Interviewer: The target is a bacterial glyoxalase/bleomycin resistance protein/dioxygenase, possibly just one domain of it. The site is a stretch of strands and their surrounding loops, met by a three-helix, 76-residue minibinder.

The target sequence: MNPVVHFEMPYDDRTRMSAFYEEAFGWQTQALGDDMGQYVLATTTETEDGRPKVAGAINGGFFPRKADWPAQYPSVVIAVEDIGASIEKLQQAGGQVLGEPMEIPGVGTYVAFMDTEGNRASLLQPSPRPN

The starting binder: SESDKLSLEFAQEIEEPFRKVLFFFVQEYGLSDEVREIFANAWKKLTAAKSNRELEKYMNQLLKDLAEQLEKEAAQ

What are the outcomes based on?

Designer: Every verdict on binding comes from a prediction, and the structures too are computed rather than measured. Each design is compared with the parent sequence, the best binder so far.

Interviewer: The first design makes the binder substitutions p.Glu15Tyr, p.Phe23Leu and p.Leu66Ala. What happens?

Designer: It scores about level, so the parent sequence stays. In helix 1, Tyr15 trades a salt bridge with target Lys66 for a hydrogen bond to the target backbone, while Leu23 still touches target His6 and Gly60. In helix 3, Ala66 loses target Pro105. Gains and losses may cancel.

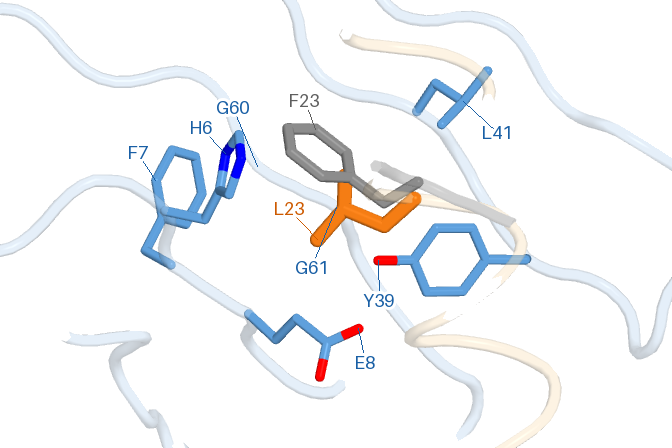
Binder p.Phe23Leu near target His6, Tyr39 and Gly60, with the old side chain gray, the new one orange and target residues blue. These views use one predicted model apiece and draw its polar contacts as dashes; the text follows the consensus of the predictions, so the two can differ.

Interviewer: What about p.Glu13Pro with p.Leu70Phe?

Designer: That comes out behind in the prediction. Pro13 gives up a salt bridge with target Arg120, and Phe70, in helix 3, rests against target Gly106 instead of Pro105. Proline can also strain a helix, but either substitution could be responsible.

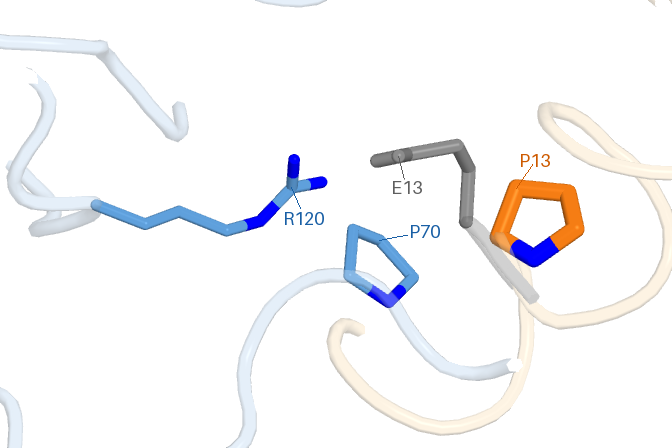
Binder p.Glu13Pro near target Pro70 and Arg120.

Interviewer: And p.Gln27Glu, p.Tyr29His and p.Leu55Ala?

Designer: The prediction is essentially unchanged. His29 preserves tyrosine's hydrogen bond to the backbone of target Gly106, Glu27 only grazes target Gly50, and position 55 has no lasting target contact either way.

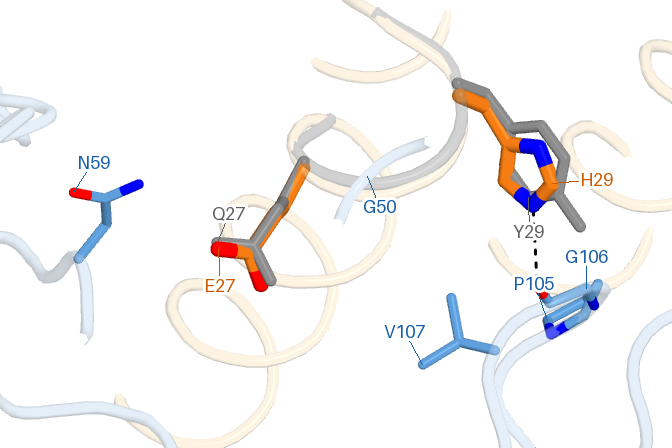
Binder p.Tyr29His and p.Gln27Glu near target Gly50, Asn59 and Gly106.

Interviewer: How do p.Glu16Lys, p.Phe18Glu and p.Leu31Phe fare?

Designer: They score far below the parent sequence. The binder cannot be placed reliably, so its new contacts are unknown. Glu16, in helix 1, normally pairs with target Arg120, which lysine would plausibly repel.

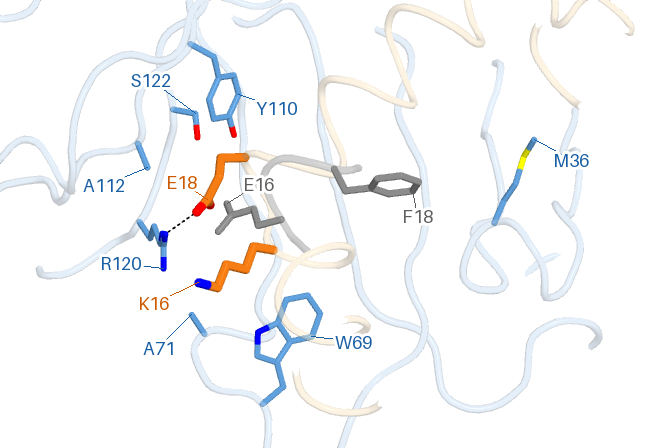
Binder p.Glu16Lys and p.Phe18Glu near target Met36 and Arg120.

Interviewer: What comes of p.Leu8Met, p.Val21Ile and p.Leu70Val?

Designer: Roughly a tie. Met8 loosens contact with target Trp69, Ile21 adds target Met102, and Val70 keeps target Pro105. All three remain hydrophobic, which may explain the tolerance.

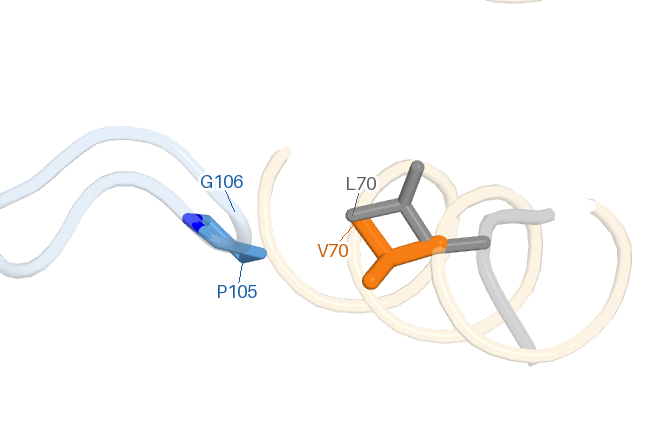
Binder p.Leu70Val near target Pro105 and Gly106.

Interviewer: And p.Glu16Phe with p.Leu66Arg?

Designer: This design comes out far behind. Phe16 lies against target Ala71, Ala112 and Arg120 but cannot form the salt bridge, and Arg66 loses target Pro105. Packing may be a poor replacement for the charge pair, though the two losses are entangled.

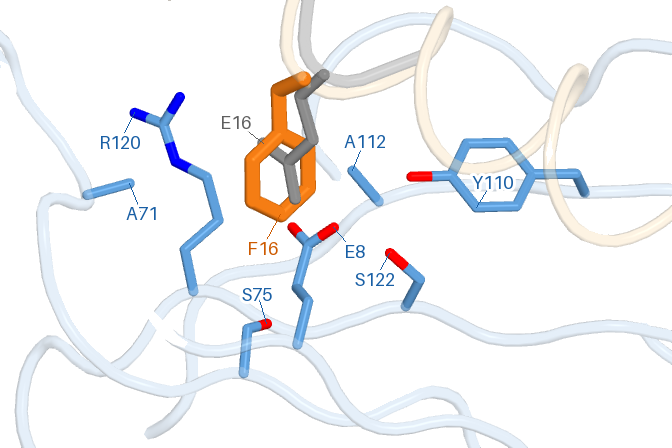
Binder p.Glu16Phe near target Ala71, Ala112 and Arg120.

Interviewer: What do p.Glu15Trp, p.Lys20Ser and p.Ala40His do?

Designer: They put the design far behind in the prediction. Lys20 pairs with target Glu8 and lies along target His6, Val77 and Tyr110, whereas the short serine offers only a hydrogen bond to that glutamate. Trp15 also forfeits the bridge to target Lys66, and the binder shifts position.

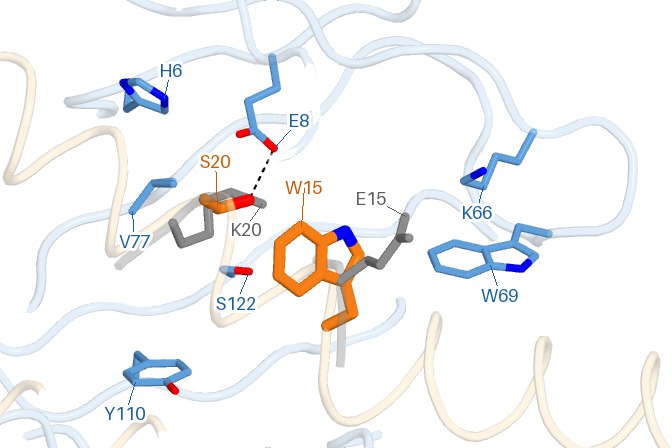
Binder p.Lys20Ser and p.Glu15Trp near target Glu8, Lys66 and Trp69.

Interviewer: Suppose p.Glu13Pro comes with p.Arg19Phe?

Designer: That scores about even with the parent sequence. Salt bridges from both positions disappear, but Pro13 touches target Trp69 and Phe19 sits against the target's aromatic Tyr39 and Phe63. Neither bridge seems indispensable, and proline at 13 is tolerated in this pairing.

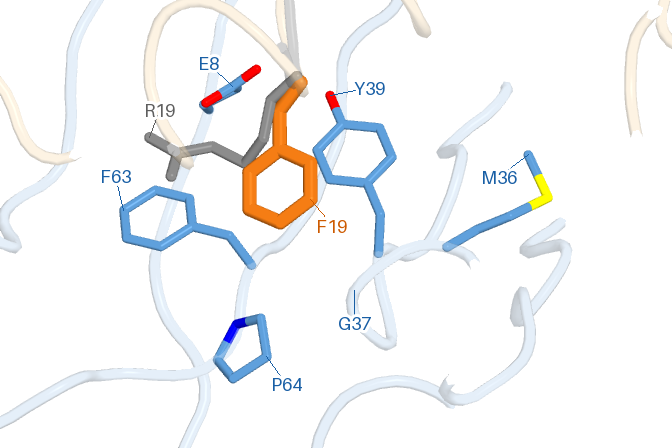
Binder p.Arg19Phe near target Glu8, Tyr39 and Phe63.

Interviewer: What about p.Leu8Pro and p.Pro17Lys?

Designer: The design comes out ahead and becomes the parent sequence. Pro8 merely brushes target Trp69, while Lys17 keeps target Met102, which binder Val21 now reaches too. These contacts explain little. Removing proline from the middle of helix 1 may steady it, but neither substitution appears alone.

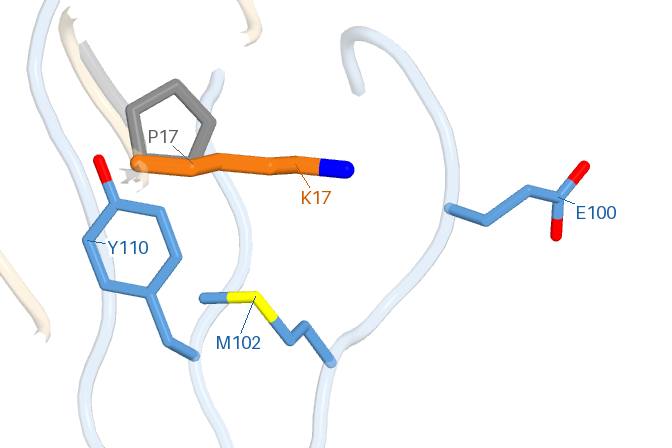
Binder p.Pro17Lys near target Glu100, Met102 and Tyr110.

Interviewer: From there, how do p.Glu28His, p.Leu63Val and p.Leu66Met fare?

Designer: They score below the new parent sequence. His28 exchanges a salt bridge with target Arg129 for contact with target Val107. Both helix 3 positions keep their partners, so the lost bridge is a reasonable suspect.

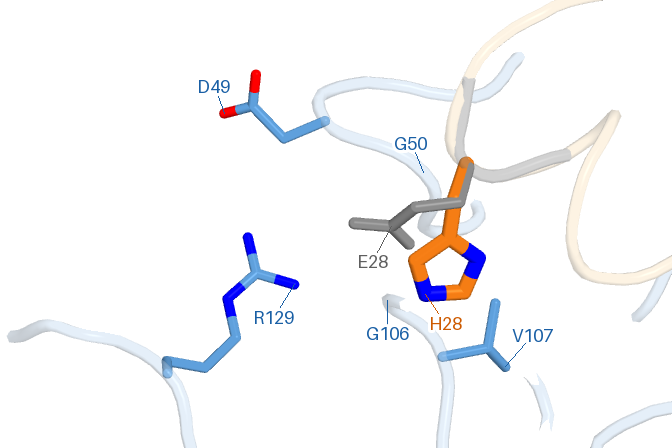
Binder p.Glu28His near target Val107 and Arg129.

Interviewer: And p.Gln12Leu, p.Glu15Asp and p.Phe23Ala?

Designer: This scores above the parent sequence, and all three carry forward. Leu12 keeps target Trp69, Pro70 and Ala71 and adds target Arg120; a hydrophobic side chain may suit that largely nonpolar loop patch. Asp15 retains the bridge to target Lys66. Little Ala23 leaves target His6, Asn59 and Gly60 for Tyr39, and binder Val26 gains target Leu41. The credit belongs to the set.

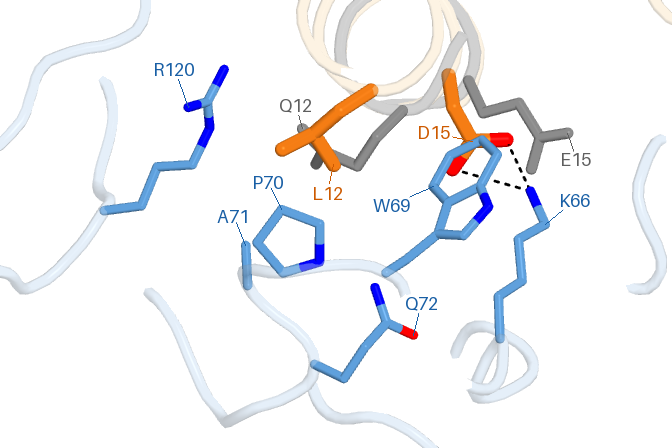
Binder p.Gln12Leu and p.Glu15Asp near target Lys66, Trp69 and Arg120.

Interviewer: What happens with p.Phe25Arg, p.Tyr29Asp and p.Arg36Val?

Designer: They come out behind in the prediction. Asp29 loses the hydrogen bond to the backbone of target Gly106, and Val36, in helix 2, loses one to target Leu32. Arg25 gains a backbone bond at target Pro105, apparently too little compensation.

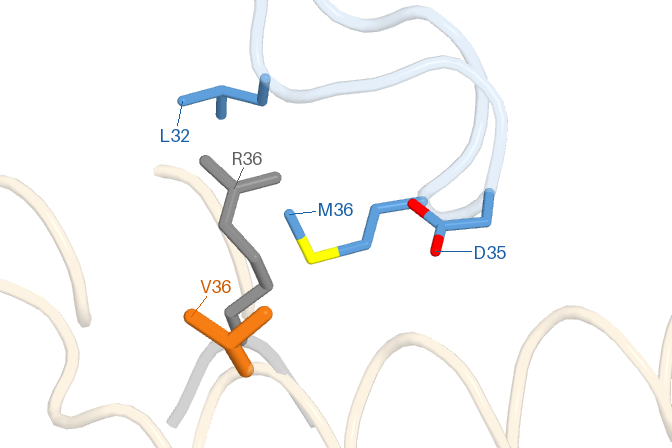
Binder p.Arg36Val near target Leu32, Asp35 and Met36.

Interviewer: And p.Asp15Met, p.Phe24Val and p.Ala40Trp?

Designer: That design scores far below its parent sequence. The Phe24 ring reaches target His6, Val77, Val107 and Leu124, whereas valine meets only target Ile104 and Val107, probably underfilling the space. Met15 also loses target Lys66 and Trp69, although Trp40 adds a hydrogen bond to target Asp35.

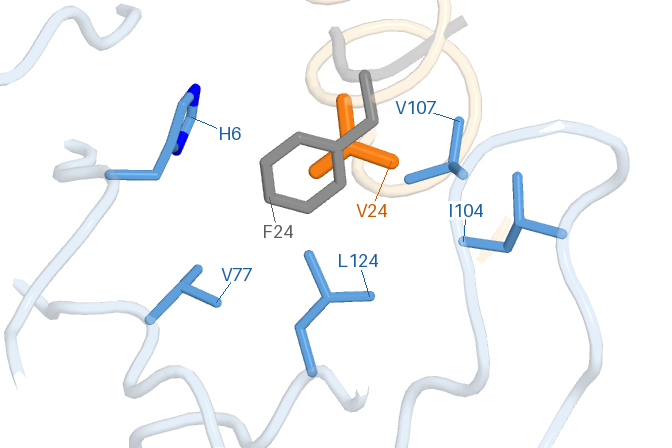
Binder p.Phe24Val near target His6, Val77, Val107 and Leu124.

Interviewer: How about p.Leu12Met with p.Phe25Ser?

Designer: It comes out about level, so neither is kept. Met12 touches the same target residues as leucine, and position 25 only skims the target before and after, suggesting some freedom at both.

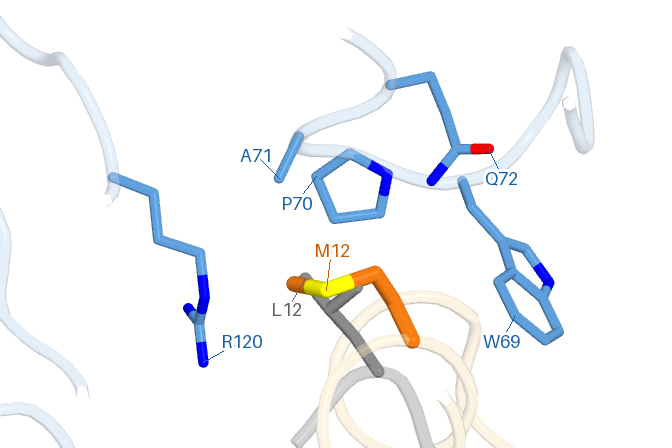
Binder p.Leu12Met near target Trp69, Pro70, Ala71 and Arg120.

Interviewer: What do p.Glu16Arg, p.Phe25Gln and p.Leu63Met give?

Designer: A design far behind in the prediction. Arg16 puts a positive charge beside target Arg120, likely turning attraction into repulsion despite a new backbone hydrogen bond. Gln25 bonds to the backbone of target Pro105, which Met63 no longer touches, and binder Asp15 and Arg19 lose their salt bridges.

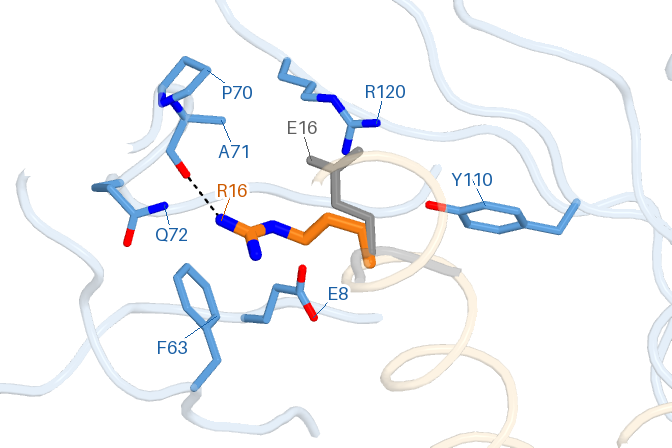
Binder p.Glu16Arg near target Phe63, Ala71 and Arg120.

Interviewer: And p.Phe24Arg with p.Leu70Ile?

Designer: The pair scores far below the parent sequence. Arg24 hydrogen-bonds to the backbone of target Val5 but abandons target Val77 and Leu124. Since Ile70 keeps target Pro105, the likelier cause is a charge in a mostly hydrophobic spot.

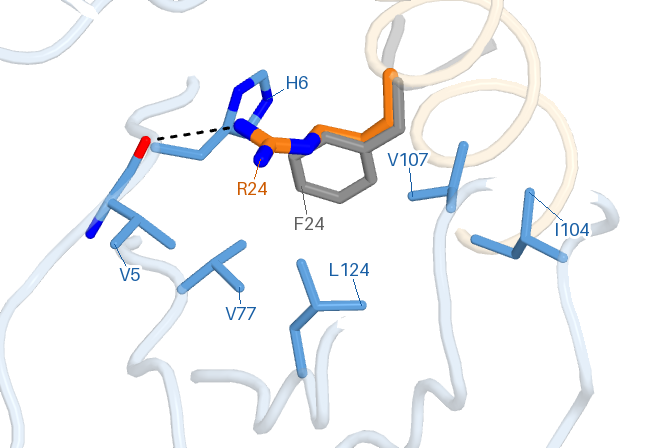
Binder p.Phe24Arg near target Val5, Val77 and Leu124.

Interviewer: What about p.Asp15Glu, p.Lys20Glu and p.Met59Phe?

Designer: They come out far behind. Glu20 faces target Glu8 with a like charge where lysine makes a salt bridge. Glu15 keeps its partners and Phe59 stays on target Met102, which points toward the charge reversal.

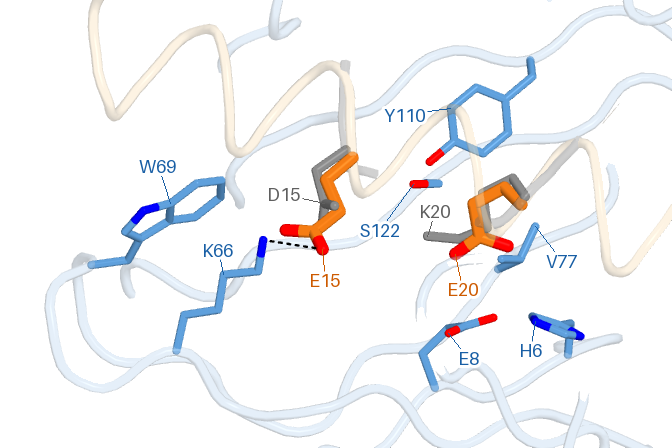
Binder p.Lys20Glu and p.Asp15Glu near target Glu8, Lys66 and Tyr110.

Interviewer: And p.Lys20Glu together with p.Phe24Ala?

Designer: That scores below the parent sequence. Glu20 again sits near target Glu8, and Ala24 retains only target Val107. The drop is milder than in the other designs altering either position, and the contacts do not explain why.

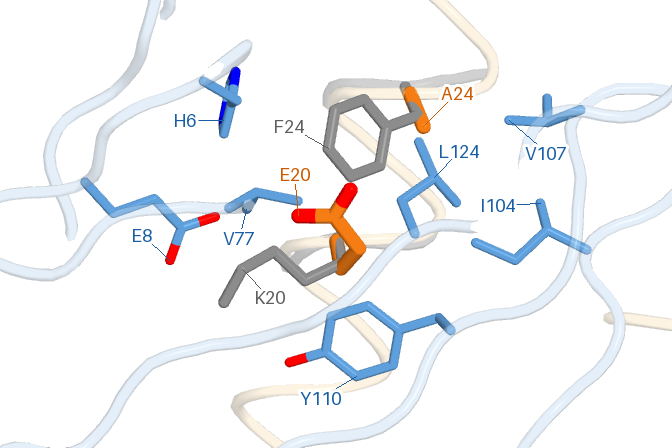
Binder p.Lys20Glu and p.Phe24Ala near target Glu8, Val77 and Val107.

Interviewer: Which design is best overall?

Designer: The one combining p.Leu8Pro and p.Pro17Lys with p.Gln12Leu, p.Glu15Asp and p.Phe23Ala. It comes out far ahead of the starting binder in the prediction, with a confidently modelled interface.

Its sequence: SESDKLSPEFALEIDEKFRKVLAFFVQEYGLSDEVREIFANAWKKLTAAKSNRELEKYMNQLLKDLAEQLEKEAAQ

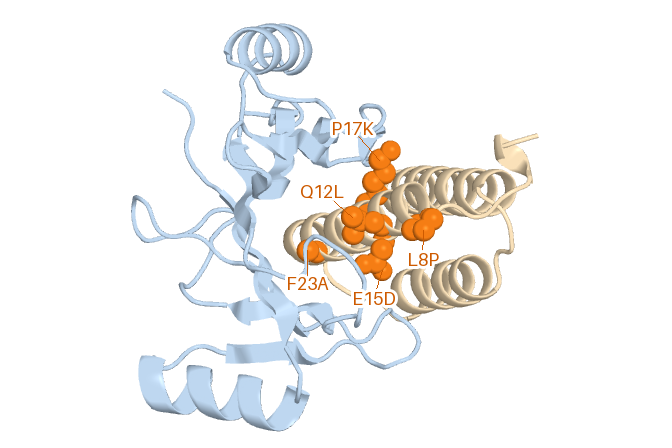
The whole final complex, with the target pale blue, the binder pale orange and side chains that differ from the start as orange spheres.

Interviewer: So what does this target want from a binder?

Designer: The predictions favor a first helix with an acid at 16 facing target Arg120, a long positive side chain at 20 facing target Glu8, and a large hydrophobic ring at 24 against target Val77 and Leu124. Every design altering one of these comes out behind, though always alongside other substitutions.

Around that core, they favor leucine or methionine at 12 by target Trp69, an acid at 15 near target Lys66 and another at 28 near target Arg129, and side chains at 29 and 36 that can donate hydrogen bonds to the target backbone. Position 23 can be small, and lysine at 17 appears preferable to proline. In the best design, hydrophobic residues of helix 2 cover target Met36, and those of helix 3 cover target Met102 and Pro105. Above all, the predictions argue against removing or reversing the charges at binder positions 16 and 20, and against shrinking or charging position 24.